Nanobody substitutions against an IclR family regulator

The target is an IclR family transcriptional regulator from Actinomycetes: MSTEMSMDAQPGGQESIGRPGVQSVQRAIQLLEVLAAAQSPQTMQSLALKLGCSPSTAHRIAVTLAQGNLLEFNPLTKRYSLGVGITKLAQRRAEQIDLGSVAQPYMDELREQVLETTSLWTRAGDSKICVACSDSTYTIRQYLQIGTRVPMADLSAGSRVLLADEDPESLRALMADWYPEMASDEISDFLSSTASVRSTGLSLLPEENANRVHPDVSTMAAPVFDSSGTIVAALVVAGPVTRFTADAMKRAAGAVLGCARDISTALGAG

The starting nanobody, numbered sequentially along its chain, is: QVQLVESGGGLVQVGGSLRLSCVVSGSVFNMLLMGWYRQAPGKRREMVADINSEGRTRYAGSVKGRFTISRDNAKKTSYLQMNNVKPEDTGVYYCRLLAETVYWGQGTQVTVSS

This is the structural model for those sequences.
């Protein structure tokens, strides 16, 4: 086990790959990953051990990365950490990412599988904004345009996903303002449903009148995560309650979860 | 700045009629749901009626058949026609708009005298 790759996970182990690669580049990638996972700056000896290579090999790679500002070396402690060049690369990548463009191919595949309109929404204050859409081919369908703004007070599945990380006291205050007629136990039930989104991966609203604005539309939604684990969007499937029933949602659940996961992975969620 | 201004409140005799109006001023994005709520002293604010952008209406059971909600989108106005009023209809009536967020009016008093 061992010649190779990798990012040899503990020697020892490791199945793979058989594809050729440039070994020094693979080790540089592994070194960056080791430092990203570390709780503190690392010595050369620690890096060599974790890479599974000689100290002289680890030294050559680390010095090269430091010359490019991808590592930082402290000459007093003799330890390496990630350098400022990492921050600059991440900023440039973030400036180039358009969430709608990243998501669109996955959403088109989802729509082909579930046949209902799929859409992607981001939060803007108390509203959500559609940033991508793949329309159903049915004649009777949810109509959406990119740029459509909808209040989260509609309490749709997408809104519940976008509110899932909201502080419970803040969410209680929003609900009391939006729906002063709502009883305390109803508000507590709502808070529980939004809090469960991270663990279940889904918000489902199959029944009539669950959406106070659009009583004839049923929705299901899943969170999309960025590289920090923050919910940055809601992936929504919506259709008429007479067609997009609880049973249809059960059949669609795997595809919706898979699509949300694929978009999240493309954004750097691990 | 969005403002909702109610008018038409006042004193009305049991069995009488009253018409409330709510005018929305300012830039508002997409008036999805317009509604009327009321609050009697010491009670929670309760929904009376609402009407969505497609004209679909809902009513509290206590007012169904007696009250009618309507809207005029060109005038950015909702109306609550209150017929056959009862003493329990007494309270402050608030206009509500669901647009990019929830907006509330300041309320107008309706008092039903026997």
């Amino acid at each position: 086990m061992s010649t190779e790759m990798s990012m040899d996970a503990q020697p020892g182990g490791q199945e793979s790959i058989g594809r050729p690669g440039v070994q020094s580049v693979q080790r540089a990638i592994q070194l960056l990953e080791v430092l990203a996972a570390a709780q503190s700056p690392q010595t050369m000896q620690s890096l060599a051990l974790k890479l599974g290579c000689s100290p002289s090999t680890a030294h050559r790679i680390a010095v090269t990365l430091a010359q490019g500002n991808l590592l930082e070396f402290n000459p007093l402690t003799k330890r390496y950490s990630l350098g400022v060049g990492i921050t600059k690369l991440a900023q440039r990548r973030a400036e180039q990412i358009d969430l709608g463009s990243v998501a669109q191919p996955y959403m088109d595949e989802l729509r082909e599988q579930v046949l209902e309109t799929t859409s992607l929404w981001t939060r803007a204050g108390d509203s959500k904004i559609c940033v991508a859409c793949s329309d159903s081919t049915y004649t009777i369908r949810q109509y959406l345009q990119i740029g459509t703004r909808v209040p989260m007070a509609d309490l749709s599945a997408g809104s519940r996903v976008l509110l899932a990380d909201e502080d419970p006291e803040s969410l209680r205050a929003l609900m009391a303002d939006w729906y002063p007629e709502m009883a305390s136990d109803e508000i507590s039930d709502f808070l529980s449903s939004t809090a469960s989104v991270r663990s279940t991966g889904l918000s489902l609203l199959p029944e009539e009148n669950a959406n106070r604005v659009h009583p004839d539309v049923s929705t299901m939604a899943a969170p999309v995560f960025d590289s920090s684990g923050t919910i940055v969007a809601a992936l929504v499937v919506a259709g008429p309650v007479t067609r997009f029933t609880a049973d249809a949602m059960k059949r669609a659940a795997g595809a919706v979860l898979g699509c949300a996961r694929d978009i999240s992975t493309a954004l750097g969620a691990g | 700045q969005v403002q909702l201004v109610e008018s038409g409140g006042g004193l009305v005799q049991v069995g009488g009629s009253l018409r409330l109006s709510c005018v929305v001023s300012g830039s508002v994005f997409n008036m999805l749901l317009m509604g009327w709520y009321r609050q009697a002293p010491g009670k929670r604010r309760e929904m009376v009626a609402d009407i969505n952008s497609e004209g679909r209406t809902r009513y509290a059971g206590s007012v169904k058949g007696r009250f009618t909600i309507s809207r005029d989108n060109a005038k950015k106005t909702s109306y609550l026609q209150m017929n056959n009023v009862k003493p329990e209809d007494t309270g402050v009536y608030y206009c509500r708009l669901l647009a990019e967020t929830v907006y509330w009016g300041q309320g107008t008093q309706v008092t039903v005298s026997s």

All structures and effects described here are computed, and none has been confirmed by experiment.

What does L33D+V102Y, in CDR1 and CDR3, do to the starting design?

Prediction: The pair is severely damaging, so the starting design remains the baseline. Binder L33 only grazes target R212, while V102 rests against target W178. The variant has no reliable modelled pose, leaving it unclear whether the new charge or the larger ring is responsible.

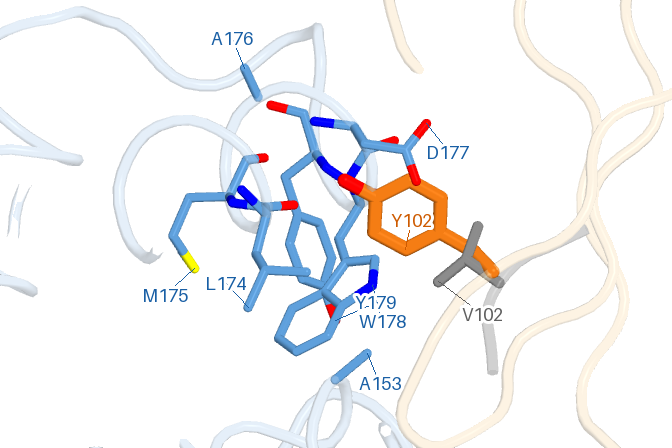
V102Y near target W178 and Y179, overlaid on the earlier pose, with the old side chain gray, the new one orange and target residues blue. Each close-up shows one of several predicted models, with close polar atoms joined by dashes; a bond that most other predictions lack is treated as absent in the text.

How does N30L+L98D, in the same loops, fare?

Prediction: The effect is strongly negative, and both substitutions are dropped. Binder N30 brushes target R149, and L98 lies against target P151. A carboxylate plausibly suits that nonpolar proline ring poorly, but the variant cannot be placed with confidence and neither change is isolated.

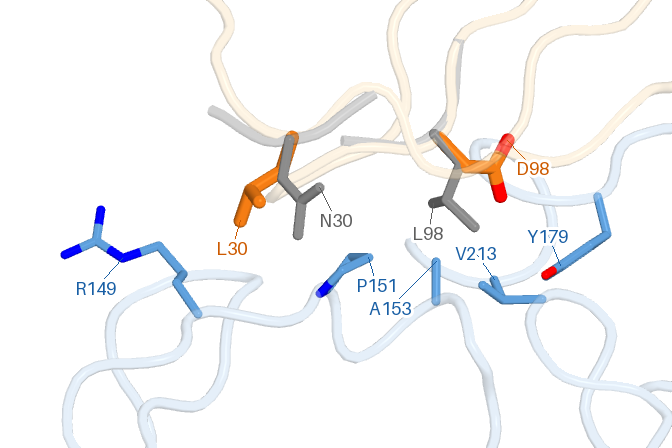
N30L+L98D near target R149 and P151, overlaid on the earlier pose.

What happens with L98M in CDR3?

Prediction: It is advantageous and becomes the baseline. Methionine keeps leucine's contact with target P151 and adds A153, so a longer, flexible nonpolar chain may fit this patch better. Elsewhere, binder L32 shifts from target V213 to V150, and binder R58 trades a like-charge approach to target R212 for a hydrogen bond to its backbone.

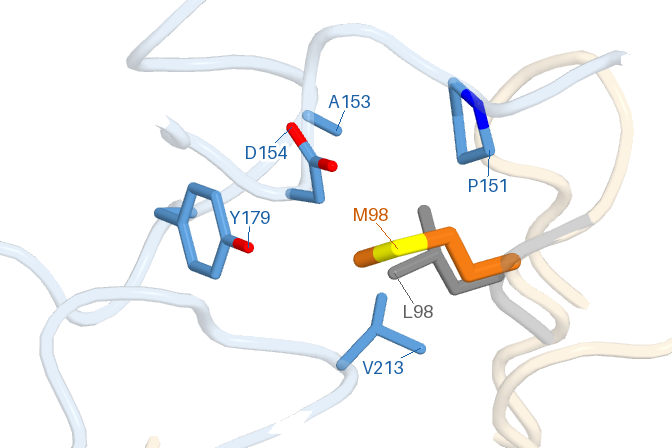
L98M with target P151, A153 and V213.

What about V102F, further along CDR3?

Prediction: It is damaging and is not kept. Phenylalanine extends valine's contact with target W178 to A153 and Y179. However, the binder loses its R58 hydrogen bond, L32's contact with target V150 and framework R45's contact with target P180. The larger ring may push the rest of the interface out of place.

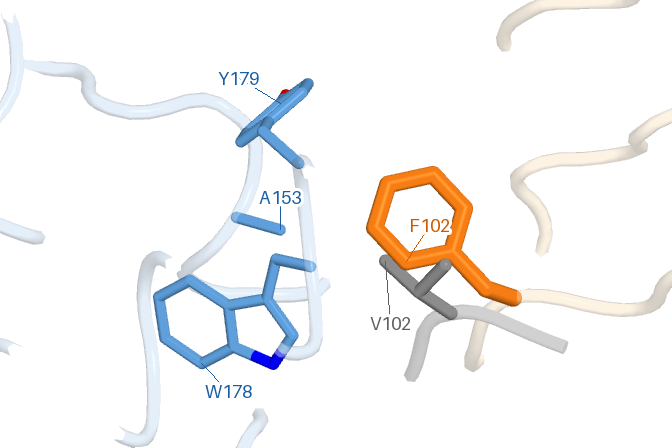
V102F with target A153, W178 and Y179.

Does R56K in CDR2 make a difference?

Prediction: It is tolerated, with no clear change, and the baseline keeps arginine. Binder R56 forms salt bridges with target E208 and D216 and leans on P215. Lysine retains the D216 and P215 contacts, suggesting that the E208 bridge is dispensable.

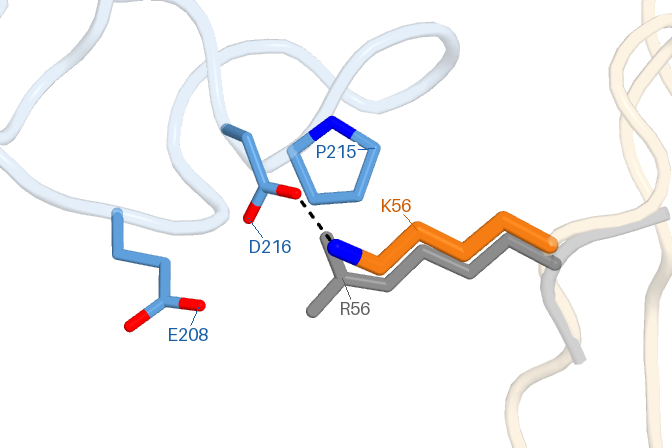
R56K with target E208, P215 and D216.

What is the effect of S53D, also in CDR2?

Prediction: The effect is positive, and D53 joins the baseline. Serine has no lasting contact with the target, whereas aspartate hydrogen-bonds to target H214. A carboxylate is a good acceptor for a histidine ring's NH, which probably explains the gain.

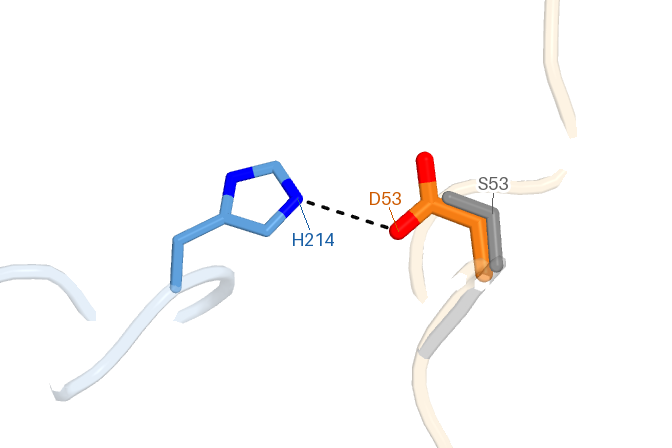
S53D with target H214.

How does F29Y+M98L, in CDR1 and CDR3, compare?

Prediction: The pair is damaging, and the baseline stands. Like phenylalanine, binder Y29 lies against target R149, and it adds a hydrogen bond to that residue's backbone. L98 touches target P151 and A153 as methionine does, while binder T101 loses its packing against target D126. These contacts do not clearly explain the decline, though undoing the helpful L98M is a reasonable suspect.

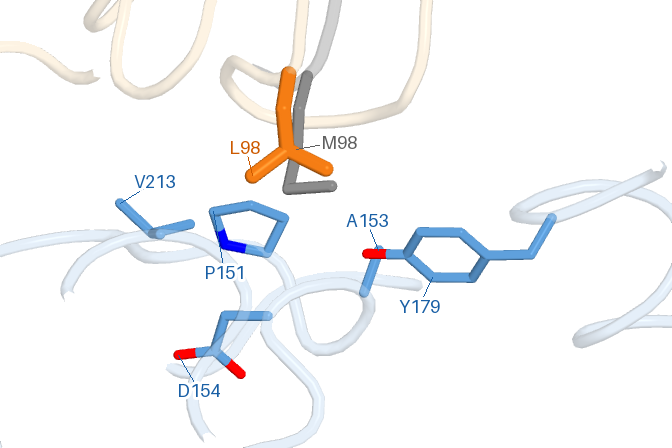
M98L with target P151, A153 and V213.

And F29Y+R96K, pairing that tyrosine with a substitution at the base of CDR3?

Prediction: This combination is advantageous and forms the new baseline. Binder Y29 stays against target R149 and now hydrogen-bonds to the backbone of target G147. K96 preserves arginine's hydrogen bond to the backbone of target W178. The tyrosine hydroxyl or the slimmer lysine could be helping, but neither is tried alone.

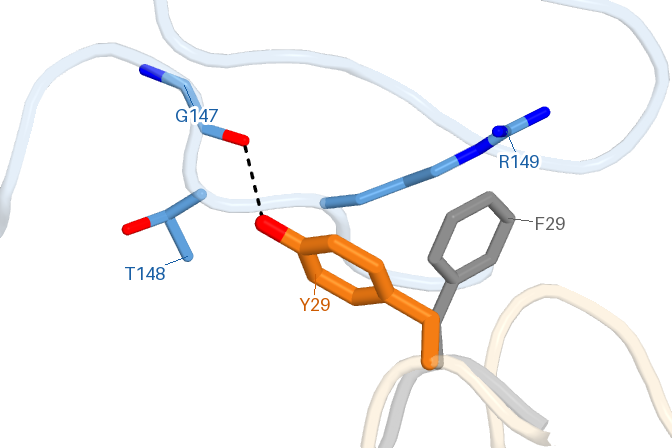
F29Y with target G147, T148 and R149.

What does T101S do in CDR3?

Prediction: It is tolerated but brings no gain, so threonine stays. Binder T101 hydrogen-bonds to target D126, while serine only skims D126 and P151. That hydrogen bond therefore seems to contribute little.

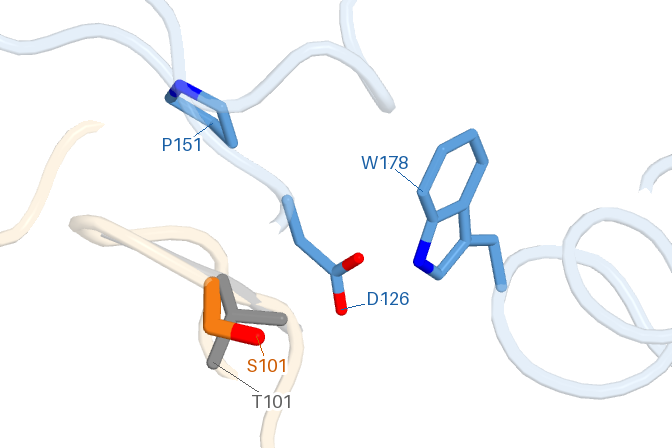
T101S with target D126, P151 and W178.

What follows from Y29F+E100S, in CDR1 and CDR3?

Prediction: The effect is about neutral, leaving the baseline unchanged. Without its hydroxyl, binder residue 29 loses the bond to target G147 and hardly reaches R149. S100 gives up glutamate's packing against R149 for faint contacts with target D126, S127 and P151. Unless the changes offset each other, neither Y29's bond nor E100's charge appears essential.

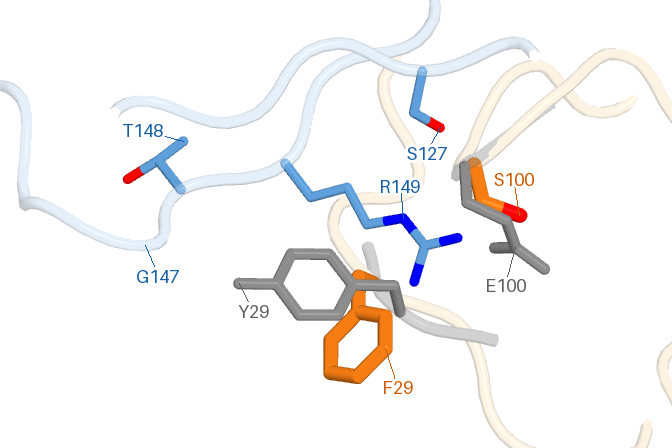
Y29F+E100S with target S127, G147 and R149.

What if CDR3 receives A99K+E100R?

Prediction: The effect is negative, and both are discarded. Binder residue 99 makes only glancing contact with target P151, as either alanine or lysine. R100 still lies against target R149, but now sets positive charge beside positive charge, and binder Y29 loses its contacts with G147 and R149. Repulsion is a likely contributor, although A99K may share the blame.

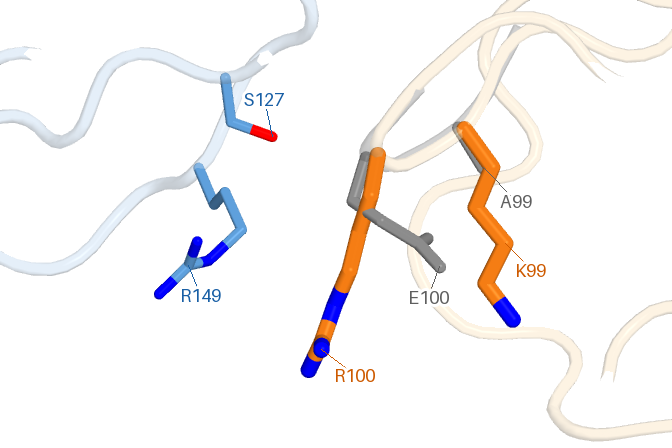
A99K+E100R with target S127 and R149.

How does R56M+E100D+T101I, spanning CDR2 and CDR3, perform?

Prediction: The set is advantageous and enters the baseline. Binder M56 gives up arginine's salt bridge with target E208 and lies against P215 and D216. D100 leaves target R149 and makes a backbone hydrogen bond with target S127. I101 replaces threonine's hydrogen bond to target D126 with packing. Shape may matter more than polar pairing at 56 and 101, but the credit cannot be divided.

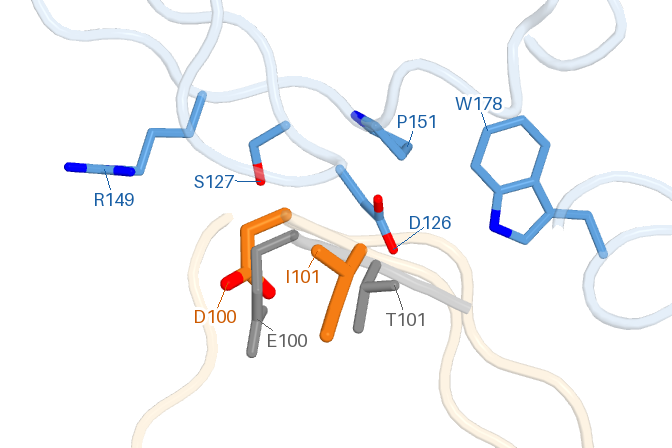
E100D+T101I with target D126, S127 and R149.

What comes of D53L+M56V+D100Q in those same loops?

Prediction: Together they are damaging, so the baseline holds. Binder L53 cannot make aspartate's hydrogen bond to target H214, and the shorter V56 no longer reaches P215 or D216. Q100 keeps the backbone bond with target S127 and adds contact with R149. Binder R58 also loses its bond to target R212. The CDR2 losses seem the likeliest cause, despite a new salt bridge from binder D50 to R212.

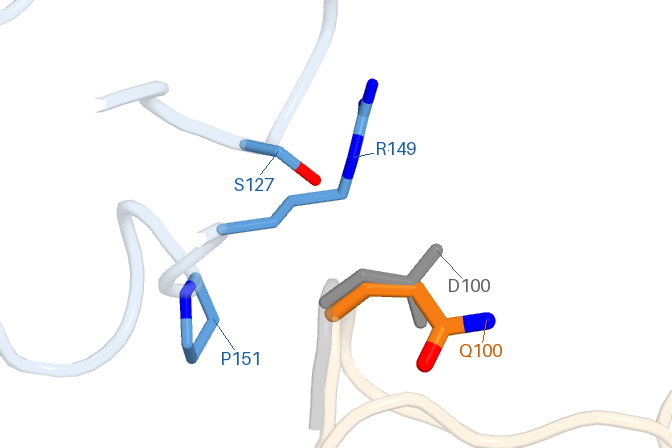
D100Q with target S127, R149 and P151.

What is the result of L33P+D53I+R58K, in CDR1 and CDR2?

Prediction: The effect is strongly negative, and none is kept. Binder P33 gains contact with target V213, but I53 loses the bond to H214, and K58 merely brushes target N209 instead of bonding to the R212 backbone. Binder N52, M56 and L32 also lose their holds on target V213, P215 and V150, respectively. CDR2 appears to come loose, and proline may additionally distort CDR1.

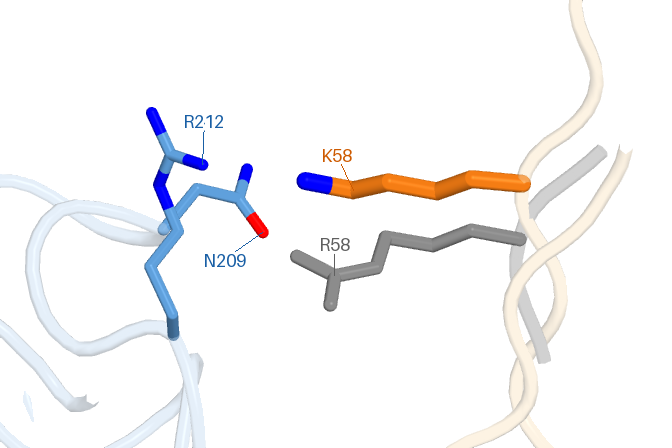
R58K with target N209 and R212.

The best design overall carries F29Y+S53D+R56M+R96K+L98M+E100D+T101I. It is predicted to be far better than the start, with a confidently modelled interface: QVQLVESGGGLVQVGGSLRLSCVVSGSVYNMLLMGWYRQAPGKRREMVADINDEGMTRYAGSVKGRFTISRDNAKKTSYLQMNNVKPEDTGVYYCKLMADIVYWGQGTQVTVSS

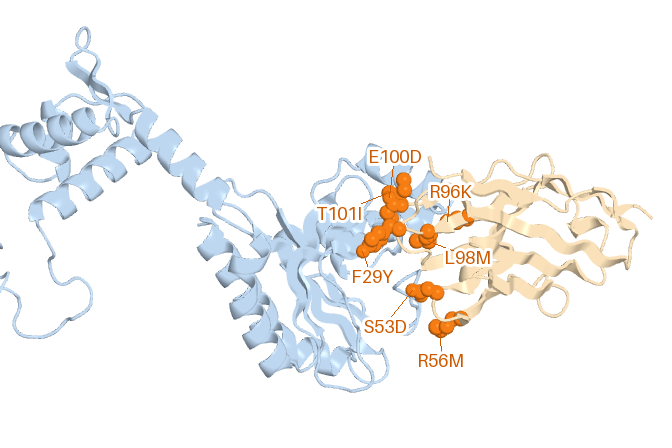
The final complex, with the target pale blue, the binder pale orange and the side chains that differ from the start as orange spheres.

The predictions favor nonpolar side chains around target P151: binder L32 against V150 and P151, and methionine at 98 reaching P151, A153 and V213. Along target R212 to D216, they favor an acceptor such as aspartate at binder 53 for H214, N52 and R58 bonding to the target backbone, and a long side chain at 56, which need not be charged, against P215. L98M and S53D are the gains supported by single substitutions.

Around target D177 to E181, the favored design has K96 and framework W104 bonding to the backbone, a compact valine at 102 against W178, R45 and W104 against P180, and Y37 bonding to E181. An aromatic ring at binder 29 covers target R149, while D100 and I101 meet target S127 and D126.

The predictions argue against an aromatic ring at binder 102. Less certainly, since these come in combinations, they disfavor aspartate at 98, added positive charge near target R149, nonpolar residues at 53, valine at 56, lysine at 58, and aspartate or proline in place of L33.